Recognition of Arabidopsis SD3-1 by an antibody Fv

The target came from the G-type lectin S-receptor-like serine/threonine-protein kinase SD3-1 of Arabidopsis thaliana: EIQLGSKLVVGENTLWVSNNGDFALGFFNPPGLLNRFSIGIWFNSNSIPYDQRKVVWVAGAGVVVSDNSSYFELTRNGELVLFDSLLGVPVWNSKTNRFSVSSALLRDDGNLVLLKDREEIVWQSFG

The starting binder was an antibody Fv, made of heavy-chain (HC) and light-chain (LC) variable domains: VH: QVQLQESGPGLVKPSQTLSLTCSFSGGSISSGDYYVGWIRQPSGKGLEWLAHIYYSGSTSYNPSLKSRLTISKDTSKNQVSLKITSVTAADTAVYFCARVRYDFWSGYSSMDVWGQGTLVTVSS VL: DIQMTQSTSSLSASVGDRVTITCRASQDISNYLSWYQQKPGKAVKLLIYDASNLETGVPSRFSGSGSGTDYTLTISSLQQEDFATYFCQQYDNLPLTFGQGTKLEIK

Backbone model:
């Protein structure tokens, strides 16, 4: 379970992982782009062959950030924010600051959800 | 058109440090789409991957030589360097640098542009 | 380490022949395999990546196939310029490793 204030940074080797390990959320380079990074969810299991490393969801329909210090954060206000540290601006957010988000969860089906009271889904990556 | 050229000392005495440089033209070493790698080939033998470096400065080394290898970059000169300490006759080889296409899905990929290679002989 | 084996060190063939070169990995490499062409005095040239994908600018007479541990490079109609040494290389895991090479010579 992902706590408020949790952050992924482009230059770090960290992921948010589902409980069974089958899915990961992290930064990737879109093909053919120089110094561009997107947030995505992909298949992530030692039992998954090469084609299950396919990205199944991308934040903001593929918006990108441009350097190693850029980050993706579940803010203490309950928003998912993709922030471009080179440009000094957010490039995408979940718009959930008024939803009383208490945590996030990357579910074993690959759906990233934001939870109220650790149980009520108030936002999800896959609708 | 991207081209790579290796340069090195030709002859090195045992126990010394071998220093190699890879120079890029027609492209930049500061690309997130590519790594730069070093590969060697002893006479009449197969190719051996040594190390690679990403534009961010992240490095990977062949574990069999890791303690003796240092790869570094100089973006202002558009160059990548490899050092091998404490060389022996076993380090005699043709040394290549190559551009390694980054594939997020595999984490590693193929070497799509190679230099022509530079021979280094370790002999007393 | 993943060992790559090219069991044939040299082949003789004539222009126009169909040629097949094989490569075996010591474990499943999930098609993370490239083929290279090496000629004396020339830069090594990438031919095939991901087992079967033709690199841009490489003639269509070259093709790759295989899966798991067994992979094949095929030249459908050999040309004079194709006489060279061919290497496979896996990139499923570090260290990156290469086959020993297969030298293709004029018959």
């Amino acid at each position: 379970e992902i706590q408020l204030g949790s952050k992924l940074v482009v230059g770090e080797n960290t992921l948010w992982v589902s409980n069974n390990g089958d899915f990961a959320l992290g930064f990737f380079n879109p093909p053919g782009l120089l110094n561009r990074f997107s947030i995505g969810i992909w298949f992530n299991s030692n039992s998954i062959p090469y084609d299950q490393r396919k990205v199944v969801w991308v934040a903001g329909a593929g918006v990108v950030v441009s350097d190693n210090s850029s980050y993706f954060e579940l803010t203490r206000n309950g928003e998912l924010v993709l922030f471009d540290s080179l440009l000094g601006v957010p490039v995408w957010n979940s718009k959930t600051n008024r939803f009383s988000v208490s945590s996030a969860l990357l579910r074993d089906d690959g759906n990233l959800v934001l939870l109220k009271d650790r149980e009520e889904i108030v936002w999800q990556s896959f609708g | 058109q991207v081209q790579l050229q290796e340069s090195g000392p030709g002859l090195v005495k045992p126990s010394q440090t071998l220093s190699l440089t890879c120079s890029f033209s027609g492209g930049s070493i500061s690309s997130g789409d590519y790594y730069v790698g070093w590969i060697r080939q002893p006479s009449g033998k197969g190719l051996e991957w040594l190390a690679h470096i990403y534009y961010s400065g992240s490095t990977s080394y062949n574990p069999s030589l890791k303690s003796r290898l240092t790869i570094s970059k100089d973006t202002s000169k558009n160059q990548v360097s490899l050092k091998i300490t404490s060389v022996t006759a076993a380090d005699t080889a043709v040394y290549f640098c190559a551009r390694v296409r980054y594939d997020f899905w595999s984490g590693y990929s193929s070497m799509d542009v190679w230099g022509q290679g530079t021979l280094v002989t370790v002999s007393s | 380490d993943i060992q790559m084996t090219q069991s044939t060190s040299s082949l003789s063939a004539s222009v126009g022949d169909r040629v097949t070169i094989t490569c075996r990995a010591s474990q499943d490499i999930s098609n993370y395999l490239s083929w290279y062409q090496q000629k004396p005095g020339k830069a090594v040239k990438l031919l095939i990546y991901d087992a079967s994908n033709l690199e841009t600018g490489v003639p269509s007479r070259f093709s790759g196939s295989g899966s798991g541990t067994d992979y094949t490079l095929t030249i459908s109609s050999l040309q004079q310029e194709d006489f060279a040494t061919y290497f496979c290389q896996q990139y499923d895991n570090l260290p990156l490793t290469f086959g020993q090479g297969t030298k293709l010579e004029i018959k």

The target site combined strand residues, including Phe28 and Trp42, with a loop running from Asn29 through Asn35 and a short helical stretch of Tyr50, Asp51 and Gln52. Asn13, Leu15, Val55 and Asp67 lay in other loops. Binder residues are marked HC or LC throughout, and unmarked residues belong to the target. Numbering is sequential along each chain and follows no antibody scheme.

All structures were computer models, and all effects on binding were predicted from them rather than measured. Each step was compared with the parent sequence, the best design up to that point. The starting Fv could not be placed on the target with confidence.

The first step combined HC G32L, HC W105Q and LC Y32V, and left the predicted binding as poor as before. It added a hydrophobic side chain to CDR-H1 and removed aromatic rings from CDR-H3 and CDR-L1. Neither design had a reliable pose, so no contacts could explain the result, and the parent sequence was kept.

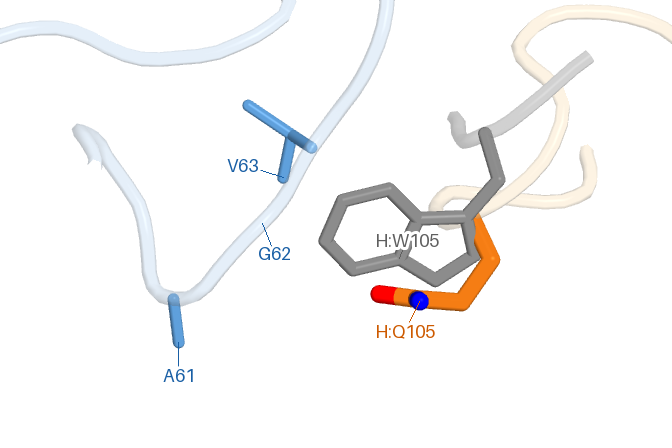
HC W105Q near target Ala61, Gly62 and Val63, with the old binder laid onto the new pose, the old side chain gray, the new one orange and target residues blue. Dashes in these pictures mark polar contacts in a single prediction; the text follows the consensus of the predictions, so the two can differ.

With HC D33G, V100D and R101L, the Fv was no more likely to bind, by the model. Removing an acid from CDR-H1 and making CDR-H3 more negative left its placement uncertain, and the mutations were dropped.

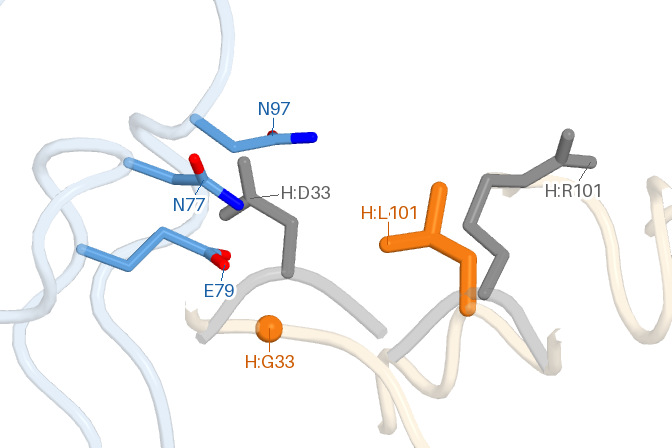
HC D33G and R101L near target Asn77, Glu79 and Asn97, with the old binder laid onto the new pose.

HC D33Y, Y54H and Y102N came next, and the prediction was equally poor. One tyrosine was added to CDR-H1, while others in CDR-H2 and CDR-H3 gave way to smaller polar residues. No dependable interface emerged, and the starting design remained the parent sequence.

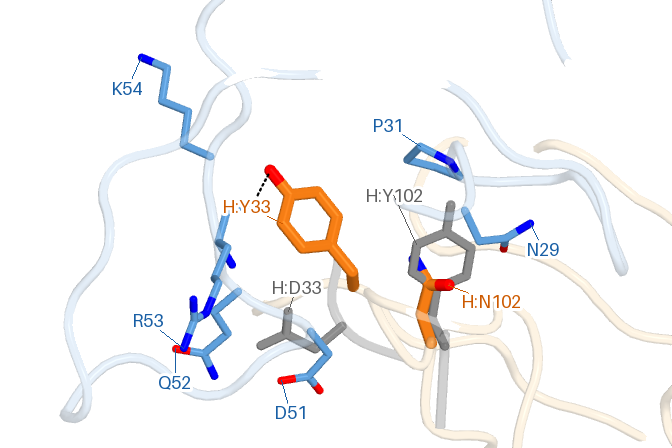
HC D33Y and Y102N near target Asn29, Pro31, Asp51 and Gln52, with the old binder laid onto the new pose.

The following step joined HC D33G, F104W, W105F and S106R with LC D28S, and this design was predicted to bind far more tightly. Where the parent sequence had offered no trustworthy contacts, CDR-H3 now lay against an aromatic patch. HC Trp104 nestled among Phe28, Trp42, Tyr50, Asp51 and Val55, and its backbone hydrogen-bonded to that of Asn29. Beside it, HC Phe105 rested on Leu15, Trp42 and Tyr50. HC Arg106 lay against Gly11, HC Gly33 grazed Asp51, and LC Ser28 in CDR-L1 made no lasting contact.

A broad indole next to a phenyl ring can bury much nonpolar surface, which plausibly anchored the loop. Losing HC Asp33 may also have eased repulsion from Asp51, although that mutation had not rescued the second step. The gain could not be assigned to any one change, and all five entered the new parent sequence.

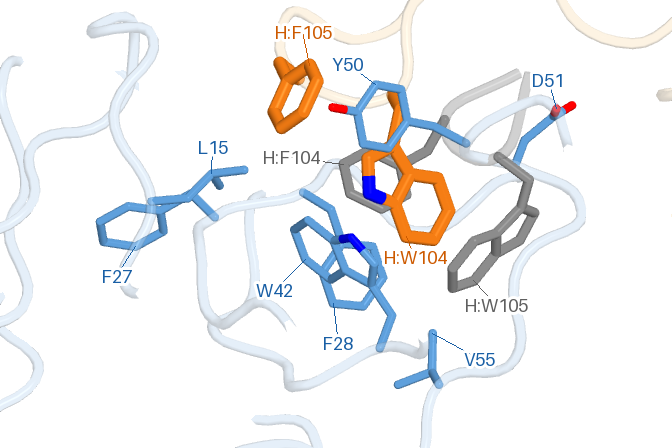
HC F104W and W105F with target Leu15, Phe28, Trp42, Tyr50, Asp51 and Val55.

For HC G32S and S109T with LC S30T, the predicted effect was about neutral. HC Gly32 had only brushed Asp51 and Gln52, whereas the serine leaned on Pro49. LC Thr30 gained a hydrogen bond to Asn35, and HC position 109 had no steady contact in either form. Elsewhere, HC Tyr54 traded its bond to Asp51 for one to the backbone of target Gly32, where HC Tyr108 also gained a bond and HC Tyr35 lost one. Gains and losses may have cancelled, and the parent sequence stood.

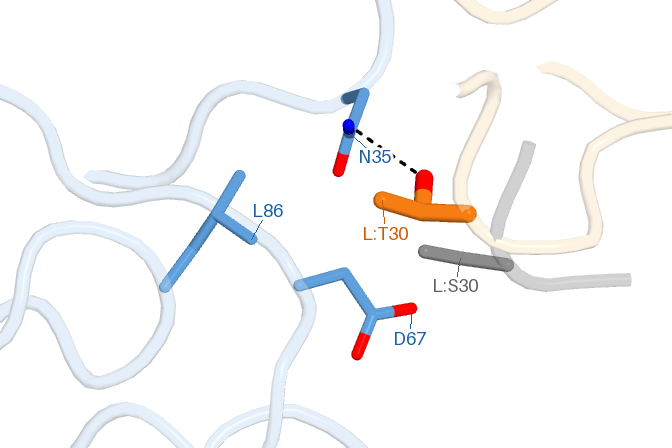
LC S30T with target Asn35, Asp67 and Leu86.

Pairing HC G27F with HC G32S was expected to make little difference. Within CDR-H1, HC Ser32 now hydrogen-bonded to Asp51, while neither glycine nor phenylalanine at HC position 27 engaged the target. A surface hydrogen bond may barely repay the cost of displacing water, which would fit this result. The pair was not adopted.

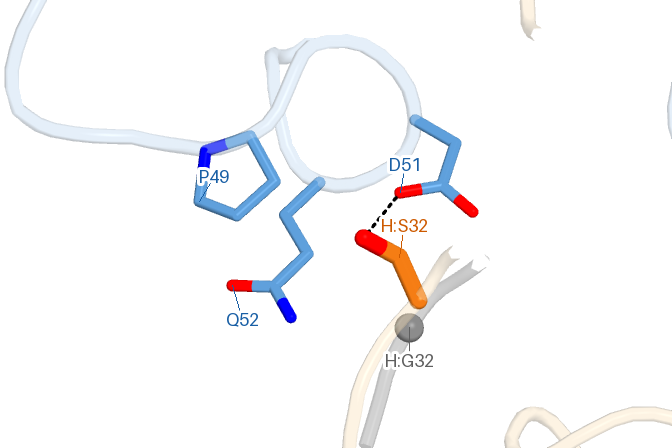
HC G32S with target Pro49, Asp51 and Gln52.

HC G27F and G32S were then combined with HC S30T and LC L94Y, and the design was predicted to bind more tightly. HC Ser32 again bonded to Asp51, and HC positions 27 and 30 had no persistent contacts before or after. In CDR-L3, LC Tyr94 kept the contact that leucine had made with Leu34 and added a hydrogen bond to the backbone of target Gly32. Tyrosine suits such a loop, offering a ring to the side chains and a hydroxyl to the backbone. Given the preceding step, it was the likeliest source of the gain, though it was not separated from HC S30T. All four mutations were carried forward.

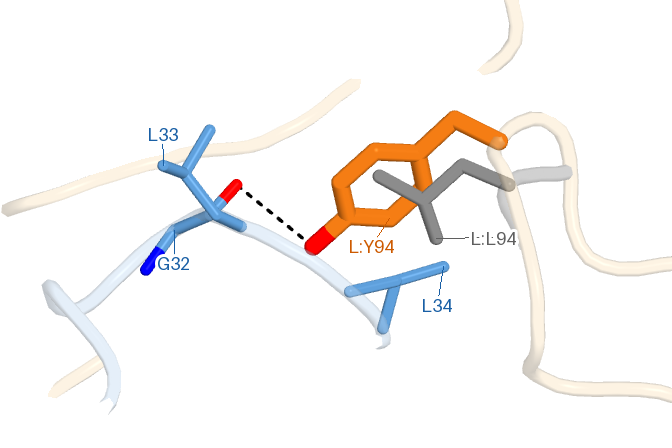
LC L94Y with target Gly32, Leu33 and Leu34.

LC D92V, made alone, had a predicted effect that was probably negative. The CDR-L3 aspartate had both touched Asn35 and hydrogen-bonded to it, whereas valine could only touch it. LC Tyr32 also lost contact with Asn35. Around Asp51, HC Ser32 and HC Gly33 gained bonds, but HC Tyr54 lost its bond and HC Trp104 its packing. The amide of Asn35 may prefer a polar partner, and the aspartate was retained.

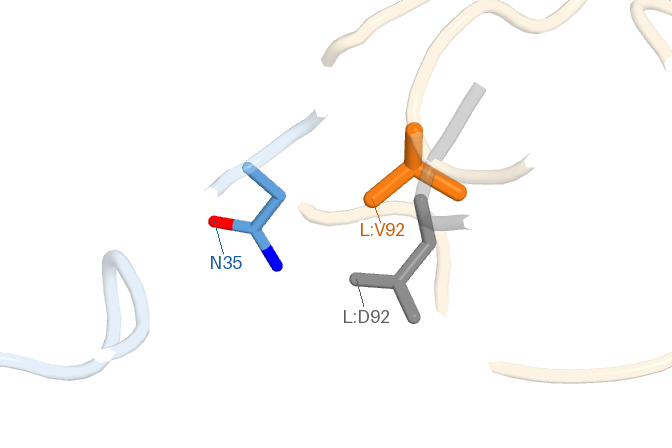
LC D92V with target Asn35.

The HC S32R variant was predicted to bind more weakly. Serine had hydrogen-bonded to Asp51, while arginine lay along Asp51 and Gln52 and bonded to the Gln52 backbone, forming no salt bridge despite the nearby acid. Some contacts appeared elsewhere, including a bond from the HC Gly33 backbone to Asp51, but HC Tyr54 no longer bonded to that aspartate and HC Trp104 no longer pressed against it. The long side chain seemed to fit this polar cluster less well, and serine stayed.

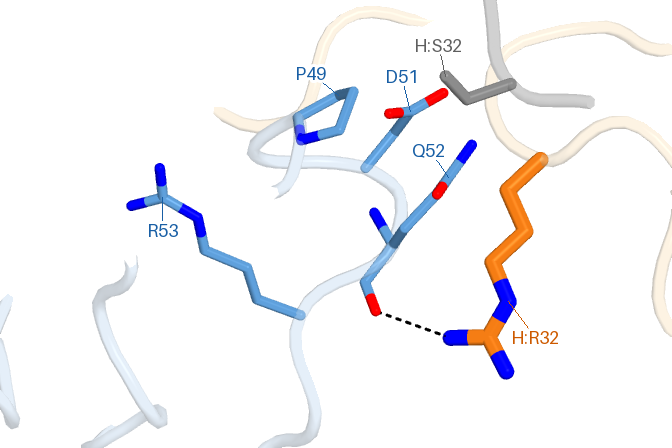
HC S32R with target Pro49, Asp51, Gln52 and Arg53.

HC S32R together with HC I29L and T30S was also expected to hurt. This time the arginine rested on Pro49, again at the expense of the serine's bond to Asp51. HC positions 29 and 30 made no stable contact in either design. Arginine was the likely cause, given its effect alone, and the parent sequence was unchanged.

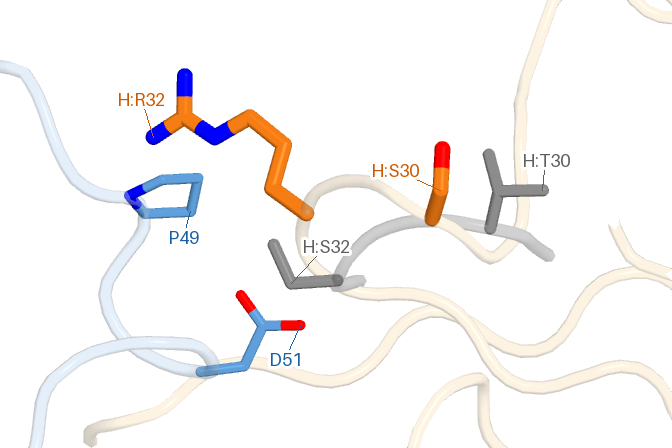
HC S32R and T30S with target Pro49 and Asp51.

HC S31T and S60N made the Fv less likely to bind, by the model. HC Thr31 just reached Gln52, where serine had made no regular contact. In CDR-H2, HC Asn60 turned a glancing contact with target Gly32 into a hydrogen bond to its backbone, and HC Tyr102 gained contact with Asp51. These added contacts did not explain the decline. Both mutations were discarded.

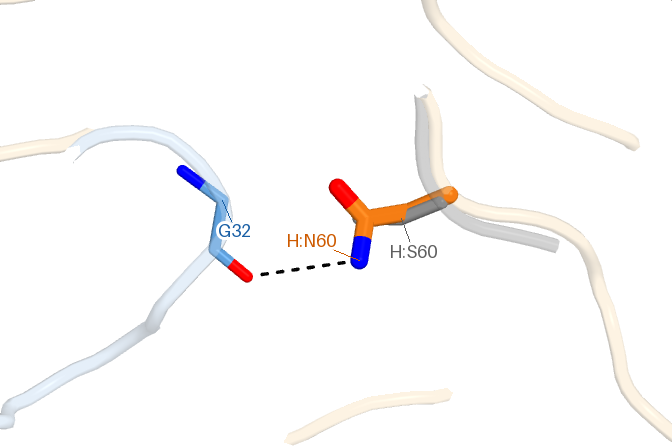
HC S60N with target Gly32.

For HC S58I with LC D92N, the predicted effect was positive. HC Ser58 in CDR-H2 had only skimmed Pro31 and target Gly32, whereas isoleucine packed against the proline. LC Asn92 preserved the hydrogen bond to Asn35 without the aspartate's charge or its packing. HC Ser32 also gained contact with Gln52, and the HC Gly33 backbone bonded to Asp51. Better nonpolar cover for the proline and easier desolvation of a neutral amide were both plausible reasons, but neither mutation was tested alone. Both joined the parent sequence.

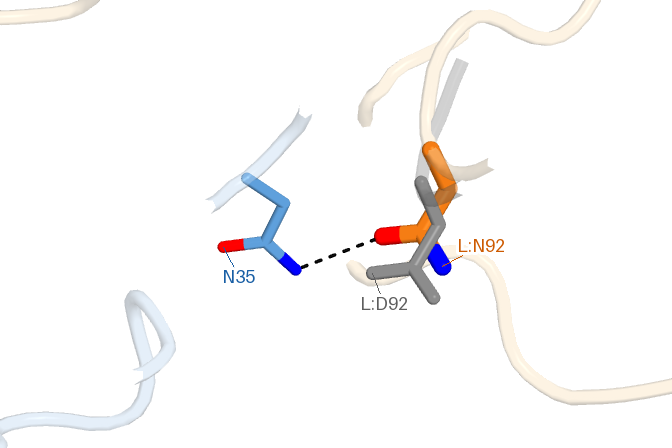
LC D92N with target Asn35.

With HC W104N, the Fv was predicted to bind far more weakly. Asparagine kept the backbone bond to Asn29 and added a hydrogen bond to Arg53, but the indole's contacts with Phe28, Trp42, Tyr50, Asp51 and Val55 vanished. The CDR-H1 bonds around Asp51 also rearranged. This single mutation suggested that burial of the large ring was central to the interface and that a new polar bond could not replace it. Tryptophan was kept.

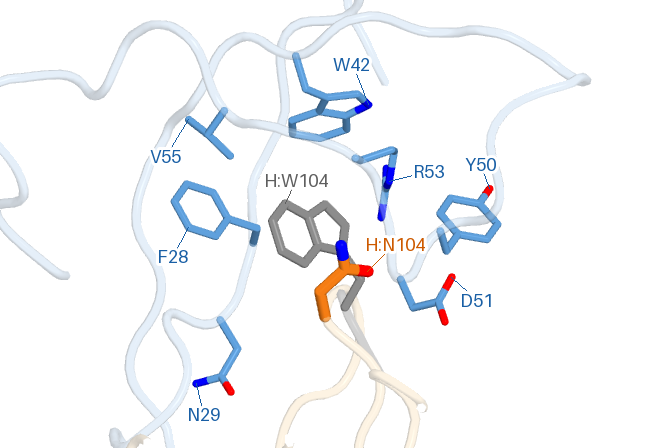
HC W104N with target Phe28, Asn29, Trp42, Tyr50, Asp51, Arg53 and Val55.

HC F105M was expected to hurt. In this parent sequence, phenylalanine lay against Asn13, Trp42 and Tyr50. Methionine kept Asn13 and Tyr50 and reached Leu15, but lost Trp42. Among other shifts, HC Arg106 lost a salt bridge with Asp67 and HC Tyr102 came away from Pro31. A rigid ring probably matched the aromatic patch, and supported CDR-H3, better than a flexible thioether. The mutation was not retained.

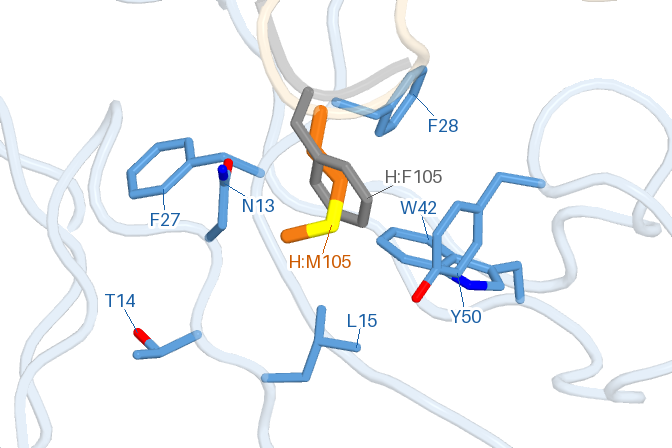
HC F105M with target Asn13, Leu15, Phe28, Trp42 and Tyr50.

The best design overall carried HC G27F, S30T, G32S, D33G, S58I, F104W, W105F and S106R, with LC D28S, D92N and L94Y. Its interface was modelled with confidence, and it was predicted to bind far more tightly than the starting Fv.

Its sequence was: VH: QVQLQESGPGLVKPSQTLSLTCSFSGFSITSSGYYVGWIRQPSGKGLEWLAHIYYSGITSYNPSLKSRLTISKDTSKNQVSLKITSVTAADTAVYFCARVRYDWFRGYSSMDVWGQGTLVTVSS VL: DIQMTQSTSSLSASVGDRVTITCRASQSISNYLSWYQQKPGKAVKLLIYDASNLETGVPSRFSGSGSGTDYTLTISSLQQEDFATYFCQQYNNYPLTFGQGTKLEIK

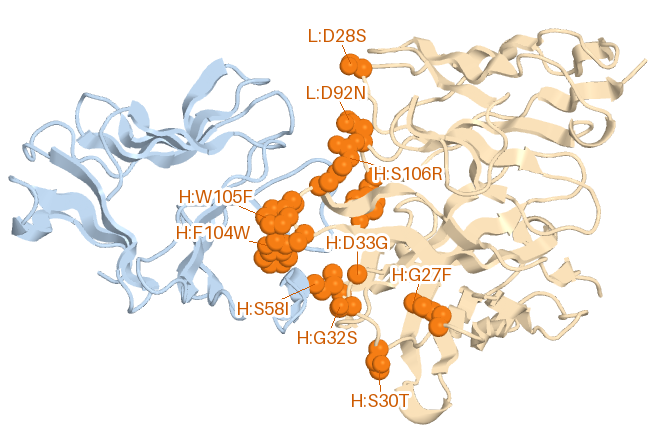
The whole final complex, with the target pale blue, the binder pale orange and the side chains that differ from the start as orange spheres.

The predictions favored an aromatic core in CDR-H3, with tryptophan at HC 104 against Phe28, Trp42, Tyr50 and Val55, and phenylalanine at HC 105 beside it. Along the target loop, the favored design covered Pro31 with HC Tyr54, HC Ile58 and HC Tyr102, covered Leu34 with HC Tyr108 and LC Tyr94, and bonded to the target Gly32 backbone through HC Tyr35 and LC Tyr94. Polar partners completed the interface: the small HC Ser32 and HC Gly33, along with HC Tyr54, at Asp51; LC Asn92 at Asn35; and HC Arg106 and LC Tyr32 at Asp67. Many of these roles rested on modelled contacts or grouped mutations alone. The predictions disfavored a small polar replacement for HC Trp104, methionine at HC 105, arginine at HC 32, the pairing of HC Thr31 with HC Asn60, and probably valine at LC 92. They gave no consistent reward for simply adding hydrogen bonds.